A phenylalanine on a loop beside a group of helices marked the site, offering both a hydrophobic ring and a backbone available for hydrogen bonding. It belonged to the target, a bacterial protein containing a putative MazG NTP pyrophosphohydrolase catalytic core domain.

Target sequence: MQGNINQLIQLIAKHFTFDEKTYPELKGASEEERLAFAVKHSALHFAKTAGKIAAVSEDADHGGAIDTVDLKINTTKALISILRLAELLNMSEKDLIKAIEEKYNDRISPTE

Starting antibody Fv: VH: EVQLVESGGGLVQPGRSLRLSCAASGFTLSLYTMHWVRQAPGKGLEWVSGISNFEGNTDYADSVKGRFTISRDNAKNSLYLQMNSLRAEDTALYYCAKRGLSRMFPGVPNQYWGQGTLVTVSS VL: DIQMTQSPSSLSASVGDRVTITCRASQSILKYLNWFQHKPGKAPKLLIYGADNLESGVPSRFSGSGSGTDFTLTISSLQPEDFATYYCQQDDGSPEWTFGQGTKLEIK

Backbone model:
Amino acid sequence: MQGNINQLIQLIAKHFTFDEKTYPELKGASEEERLAFAVKHSALHFAKTAGKIAAVSEDADHGGAIDTVDLKINTTKALISILRLAELLNMSEKDLIKAIEEKYNDRISPTE
Amino acid sequence: EVQLVESGGGLVQPGRSLRLSCAASGFTLSLYTMHWVRQAPGKGLEWVSGISNFEGNTDYADSVKGRFTISRDNAKNSLYLQMNSLRAEDTALYYCAKRGLSRMFPGVPNQYWGQGTLVTVSS
Amino acid sequence: DIQMTQSPSSLSASVGDRVTITCRASQSILKYLNWFQHKPGKAPKLLIYGADNLESGVPSRFSGSGSGTDFTLTISSLQPEDFATYYCQQDDGSPEWTFGQGTKLEIK
Repeated sequence: MQGNINQLIQLIAKHFTFDEKTYPELKGASEEERLAFAVKHSALHFAKTAGKIAAVSEDADHGGAIDTVDLKINTTKALISILRLAELLNMSEKDLIKAIEEKYNDRISPTE
Repeated sequence: EVQLVESGGGLVQPGRSLRLSCAASGFTLSLYTMHWVRQAPGKGLEWVSGISNFEGNTDYADSVKGRFTISRDNAKNSLYLQMNSLRAEDTALYYCAKRGLSRMFPGVPNQYWGQGTLVTVSS
Repeated sequence: DIQMTQSPSSLSASVGDRVTITCRASQSILKYLNWFQHKPGKAPKLLIYGADNLESGVPSRFSGSGSGTDFTLTISSLQPEDFATYYCQQDDGSPEWTFGQGTKLEIK
């Protein structure tokens, strides 16, 4: 178990839990209900963050400078959301590498 | 309530086959990484095999590779261990174990274990 | 391949004693380490997950510490029901688990 992505996943899993104090709607929920809530929550936060990143690009199109500080903040939040999903889906760094390699192989093969 | 009930153990001669079953209730088995773990008399716990909830990836201890096959049947909500070419050293109490979905769920048990089923391999 | 080595292999102790058991991984496993209690005729019982988190329903006299390669299970005041064999386990969510060889805790 080595690798920087696994370290990030573990850091995120420790600090970004779905506990009942933070999320009272989880009181009494089954493990599978908790998974459904957590996936939805992480997906919605990712979508929100993607919108903020897109807004930076739109502002730059109107002649403004790219706000790299805001972009760095939202890039970090997007990564947190994605790695929360990876943890929730039990995807290790090894699984992520395999999935990325499979996606690359699909791209270099004829699609039909 | 989560429950795991192993069955299929018994006395069997070396070289023969046996199929262990683990009936799961209280959860949808296919959503979880599942394991078989054994303990031979007077020995420690030995991991035997696992099947991942990600793409159904499987792995085996070196001592059983090529002889044992882990599988599951979603319709029966059951986990299986097919044990071929059994040896005396395979004699053990075999446990079925469920890994929790995430350590991000405080208060939810992170593992559940069955009671085990005894396999005795002897002449 | 990760190897898990426990120390000691066995120990004798009295009720009320403070007991410490160690586990060493052959390479860094971060905090992907669990501690189990196992009594004859019973299923293994998870005590500590993620190196230092107490599992629900486990008495507070049990604690874990460590990160990387060196981990410790501590029982602060041994009780009669704590005589058992204790195992460390590497568990990162992959289909592979690794157990230490066990530490047998016996009554003195």

All structures and outcomes here were computed, and none was measured. Residues were numbered sequentially along each chain, without an antibody numbering scheme.

In the starting design, the first lead, heavy M104 and F105 in CDR-H3 lay against that phenylalanine, target F18, and against target L88. Heavy CDR-H1 faced target E31 and E32, several polar groups converged on target N90, and light CDR-L1 met the helix carrying target Q10.

## Variant 1: heavy F105L

Heavy F105L left predicted binding essentially unchanged. The phenylalanine had rested against target F18, R34, L35, A38 and L88, and leucine reached all but A38, with some rearrangement of other contacts. A smaller hydrophobic side chain apparently served this pocket about as well. The change was not kept.

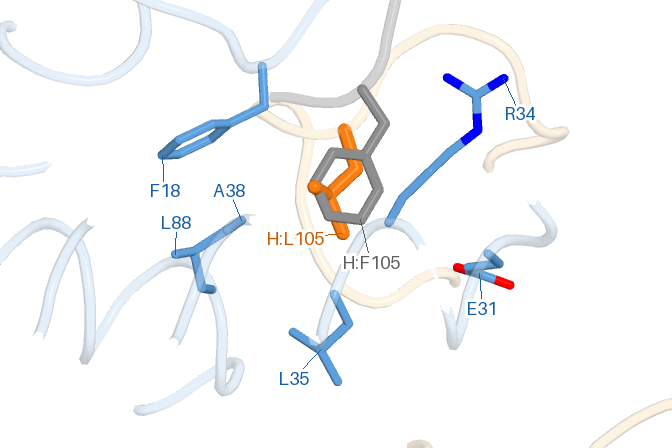
Heavy F105L near target F18, R34, L35, A38 and L88, with the old side chain in gray, the new one in orange and target residues in blue. These views use one predicted model apiece and draw its polar contacts as dashes; only those that persist from model to model count as bonds in the text.

## Variant 2: heavy P106G

Heavy P106G was expected to reduce affinity and was dropped. Proline had lain against target T17 and D19, whereas the glycine variant could not be placed reliably. Glycine removes the ring and frees the backbone, so it may have cost both packing and the shape of the CDR-H3 tip.

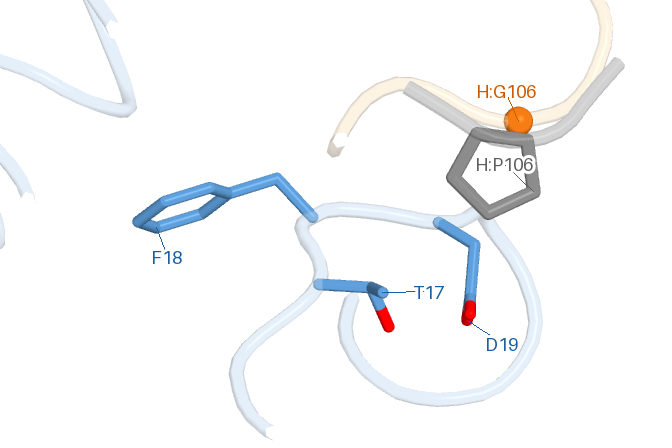
Heavy P106G beside target T17, F18 and D19.

## Variant 3: light L30F

Light L30F was predicted to be tolerated, with no gain. Like leucine, the ring leaned on target Q7 and Q10, so its extra bulk found no new partner. Hydrogen bonds to target N90 from heavy T33, heavy N53 and light G93 disappeared at no evident cost. The current lead stood.

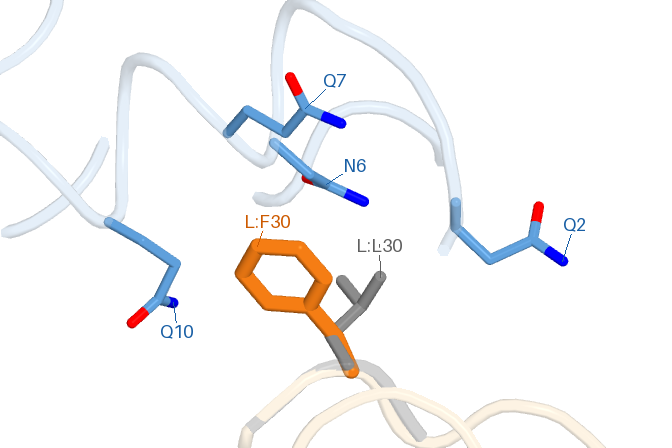
Light L30F near target Q2, N6, Q7 and Q10, with the old binder laid onto the new pose.

## Variant 4: light D92I

With light D92I, the antibody was predicted to bind worse, and aspartate was retained. This CDR-L3 residue had made no consistent contact with the target, and the variant's placement was uncertain. The contacts therefore did not explain the loss.

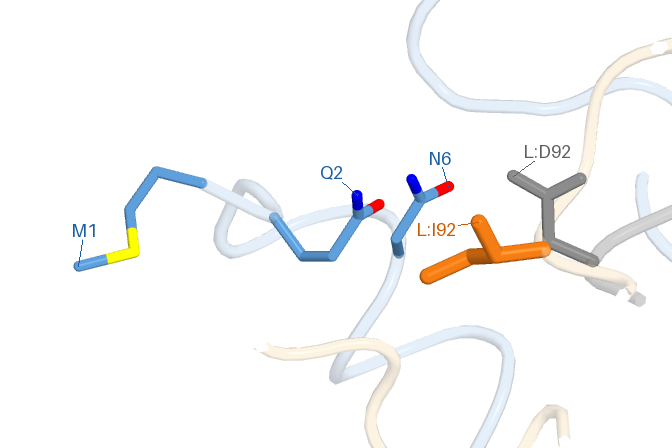
Light D92I with target M1, Q2 and N6.

## Variant 5: heavy N53H

Predicted binding was about the same after heavy N53H in CDR-H2. Asparagine had hydrogen-bonded to target N90, while histidine simply rested against it, and heavy T33 also lost its bond to that residue. These bonds seemed to contribute little net stability, perhaps because water competes for them. The change was set aside.

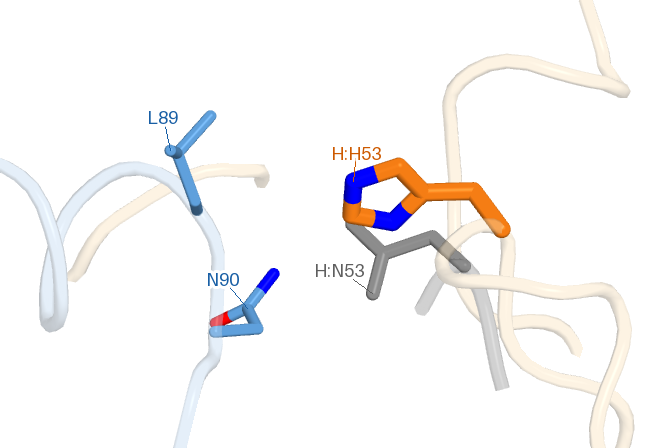
Heavy N53H next to target L89 and N90.

## Variant 6: heavy F54D

Heavy F54D was expected to have little effect on affinity and was not adopted. The CDR-H2 ring had covered target M91 and D95, but aspartate found no lasting partner. Hydrogen bonds from heavy N53 to target N90 and from heavy N57 to target K98 were also lost. However, heavy E55 no longer sat near target E102, and relief of that repulsion may have offset the losses.

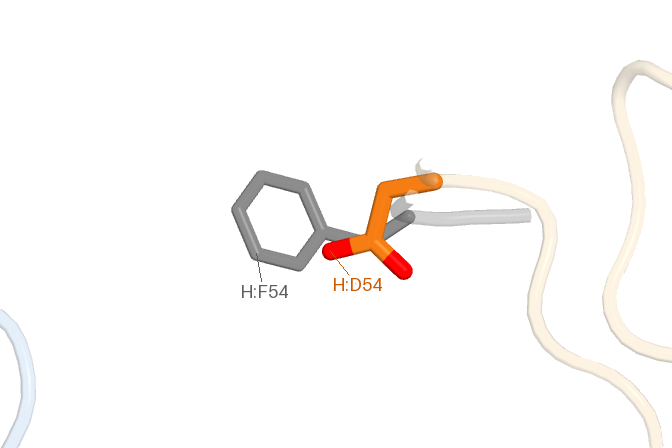
Heavy F54D, with the old binder laid onto the new pose and no target residue close enough to draw.

## Variant 7: heavy F105Y

Heavy F105Y was predicted to be severely damaging and was rejected. Phenylalanine had occupied the largely nonpolar pocket around target F18, L35, A38 and L88, and no dependable structure emerged for tyrosine. Since leucine had been tolerated, the likely problem was the added hydroxyl, which lengthens the side chain and is costly to bury without a partner.

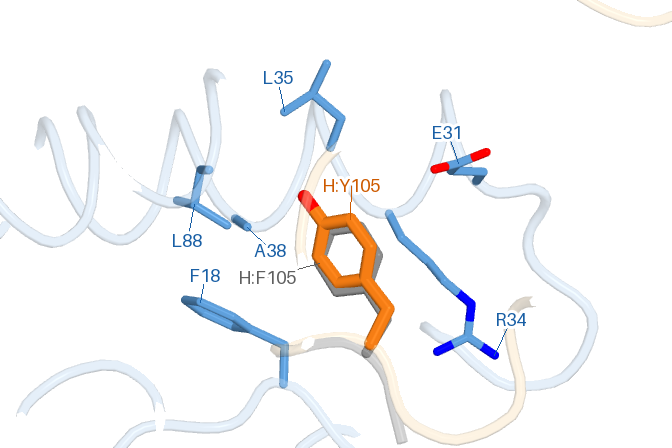
Heavy F105Y among target F18, R34, L35, A38 and L88.

## Variant 8: light Q27Y

Light Q27Y made no appreciable difference to predicted binding. Glutamine had only grazed target M1 and Q2. Tyrosine settled against target M1, and light L30 gained contact with target N6. Packing on a chain terminus, which is often mobile, may have been worth little, and the current lead remained.

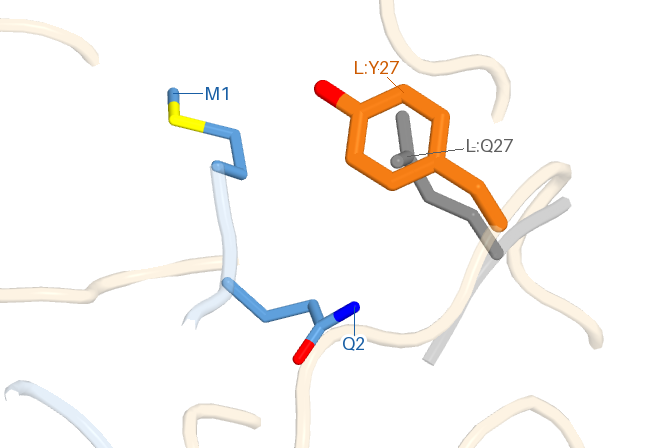
Light Q27Y beside target M1 and Q2.

## Variant 9: heavy R99V and light I29L

Together, heavy R99V and light I29L were predicted to destabilize the complex. Heavy R99 in CDR-H3 had hydrogen-bonded to target N90, while light I29 had no regular target contact. The variant gave no trustworthy binding geometry. Losing the arginine or disturbing CDR-L1 could each have been responsible, and neither change was kept.

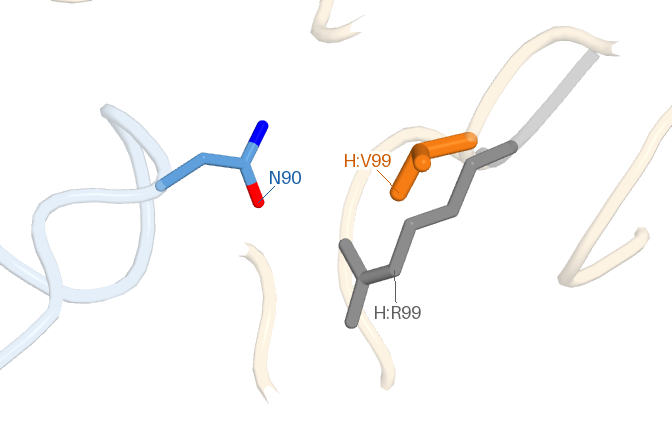
Heavy R99V with target N90.

## Variant 10: heavy V108A and light Y32W

Combining heavy V108A with light Y32W reduced predicted binding, and both were discarded. The valine had touched target E31 and R34, and the tyrosine had lain on target Q10. Their replacements could not be positioned with confidence. Alanine may have removed useful packing, or tryptophan may have crowded the helix, but the effects were not separable.

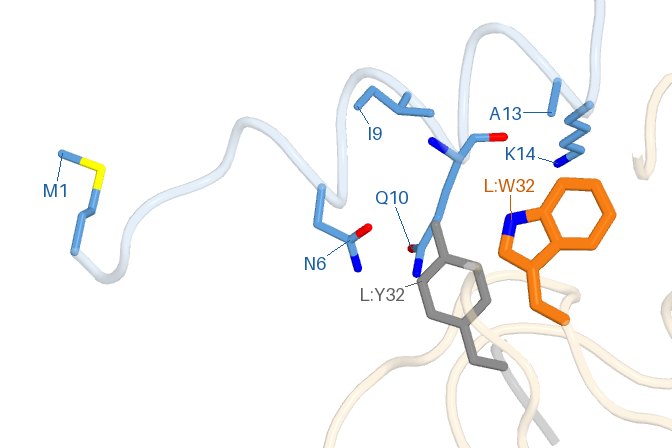
Light Y32W near target N6, I9, Q10, A13 and K14.

## Variant 11: heavy N53T

Heavy N53T was predicted to be neutral and was not carried forward. Threonine exchanged the hydrogen bond to target N90 for one to the backbone of target L89, while heavy T33 and light G93 also let go of target N90. As with histidine, this polar network appeared adaptable.

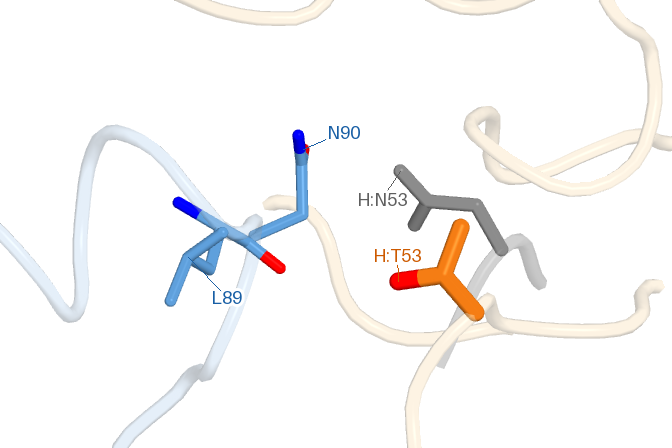
Heavy N53T beside target L89 and N90.

## Variant 12: light Y32K

The light Y32K variant was predicted to bind about as well as the current lead, which stayed in place. Lysine gave up the tyrosine's packing on target Q10, and several hydrogen bonds to target N90 vanished. New contacts may have compensated: the heavy L101 backbone bonded to target N90, and heavy M104 reached target T17.

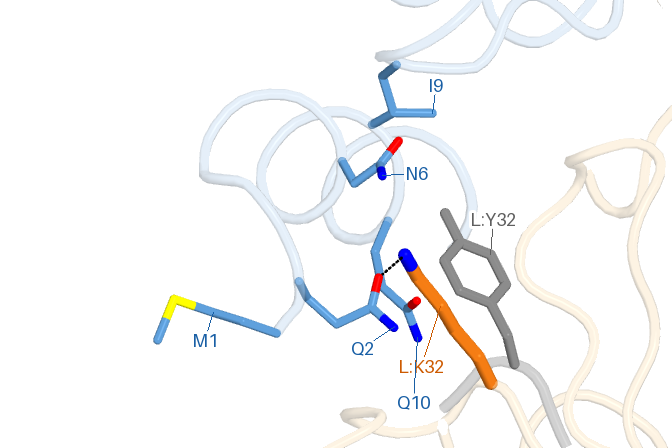
Light Y32K with target M1, Q2, N6, I9 and Q10.

## Variant 13: heavy E55I and heavy N110R

Heavy E55I with heavy N110R was expected to enhance affinity, and this variant became the current lead. The CDR-H2 glutamate had sat near the like charge of target E102. Isoleucine removed that pairing and nestled against target A99. Heavy S102 also gained contact with target L88, and light L30 with target N6.

Heavy position 110 had no persistent target contact before or after. Trading repulsion for nonpolar packing was thus the simpler explanation, although arginine could have helped at a distance on this acidic surface. Neither change was tested alone.

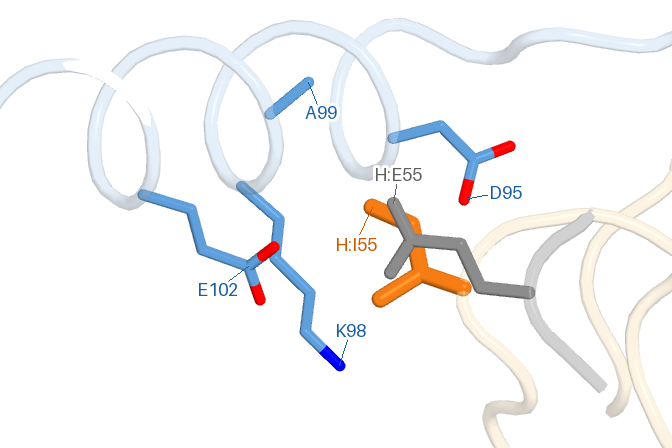
Heavy E55I near target D95, K98, A99 and E102.

## Variant 14: heavy Y32F

Adding heavy Y32F improved predicted binding, and the change joined the current lead. The CDR-H1 tyrosine had contacted target E31 and E32, hydrogen-bonding to the latter, whereas phenylalanine touched only target E31. CDR-H3 contacts shifted too. Heavy L101 lost its backbone bond to target E31 and moved from target L35 to R34, heavy S102 moved from target L88 to E87, and heavy R103 formed a salt bridge with target E87. The benefit may have come from this resettling, or from no longer having to strip water from the hydroxyl.

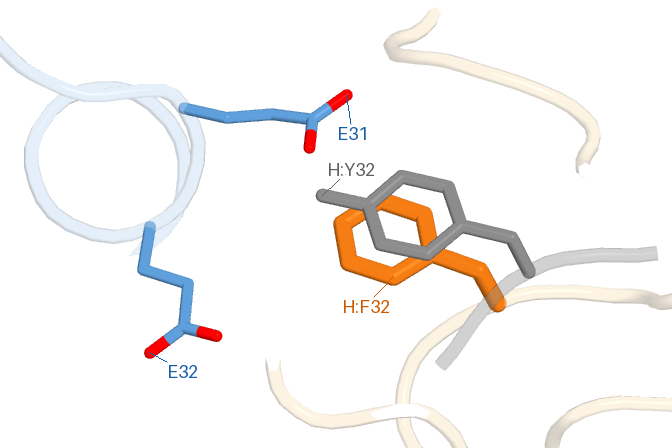
Heavy Y32F beside target E31 and E32.

## Variant 15: light K31E

Light K31E was predicted to stabilize the complex and was kept. In the current lead, this CDR-L1 lysine had merely brushed target Q10, and in the starting design it had lain near the positive charge of target K14. Glutamate formed a salt bridge with target K14, lay against target Q10 and bonded to it through its own backbone. Charge complementarity probably explained the gain, which came despite loss of the bridge between heavy R103 and target E87.

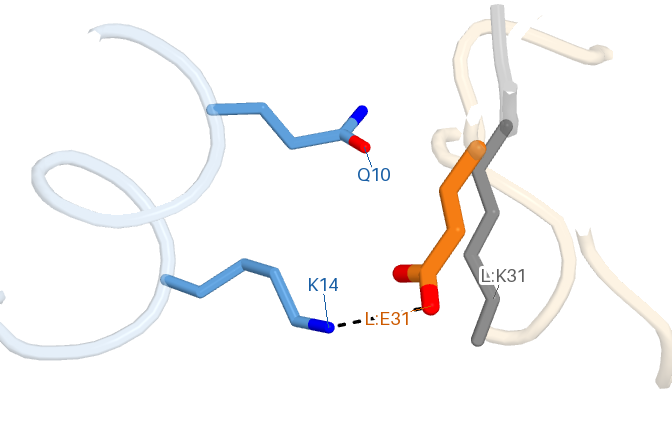
Light K31E with target Q10 and K14.

## The final design

The best design carried heavy Y32F, E55I and N110R together with light K31E. It was predicted to bind far better than the start, although confidence in its modelled interface was only moderate.

Final sequence: VH: EVQLVESGGGLVQPGRSLRLSCAASGFTLSLFTMHWVRQAPGKGLEWVSGISNFIGNTDYADSVKGRFTISRDNAKNSLYLQMNSLRAEDTALYYCAKRGLSRMFPGVPRQYWGQGTLVTVSS VL: DIQMTQSPSSLSASVGDRVTITCRASQSILEYLNWFQHKPGKAPKLLIYGADNLESGVPSRFSGSGSGTDFTLTISSLQPEDFATYYCQQDDGSPEWTFGQGTKLEIK

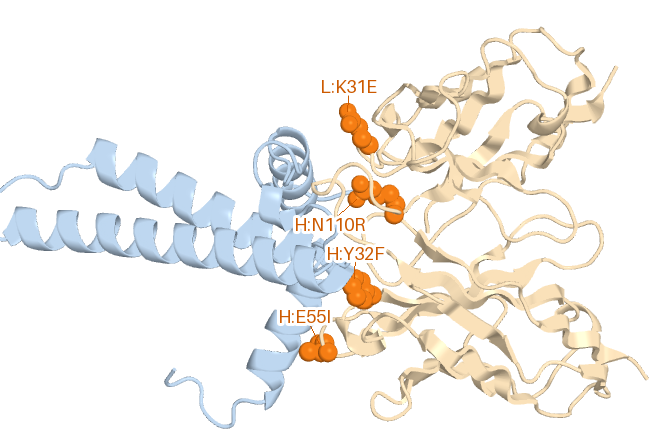
The whole final complex, with the target in pale blue, the binder in pale orange and side chains that differ from the start as orange spheres.

## What the predictions favored

The modelled interface centred on a hydrophobic CDR-H3 tip around target F18 and L88. Heavy M104, never varied, packed there and paired its backbone with that of target F18. Heavy position 105 suited phenylalanine or leucine, and heavy 106 favored proline over glycine.

Around this core, the predictions favored an acid at light 31 opposite target K14 and phenylalanine at heavy 32. They also favored nonpolar isoleucine at heavy 55 near target A99 and E102, at least alongside heavy R110. Heavy 53 and 54 and light 27 and 30 accepted substitutions without benefit, and several hydrogen bonds to target N90 appeared dispensable.

The changes to avoid were tyrosine at heavy 105 above all, then glycine at heavy 106 and isoleucine at light 92, where aspartate hydrogen-bonded to target Q2 and N6 in the final model. Shortening heavy R99 or V108 also warranted caution, though each was predicted to be damaging only as part of a pair.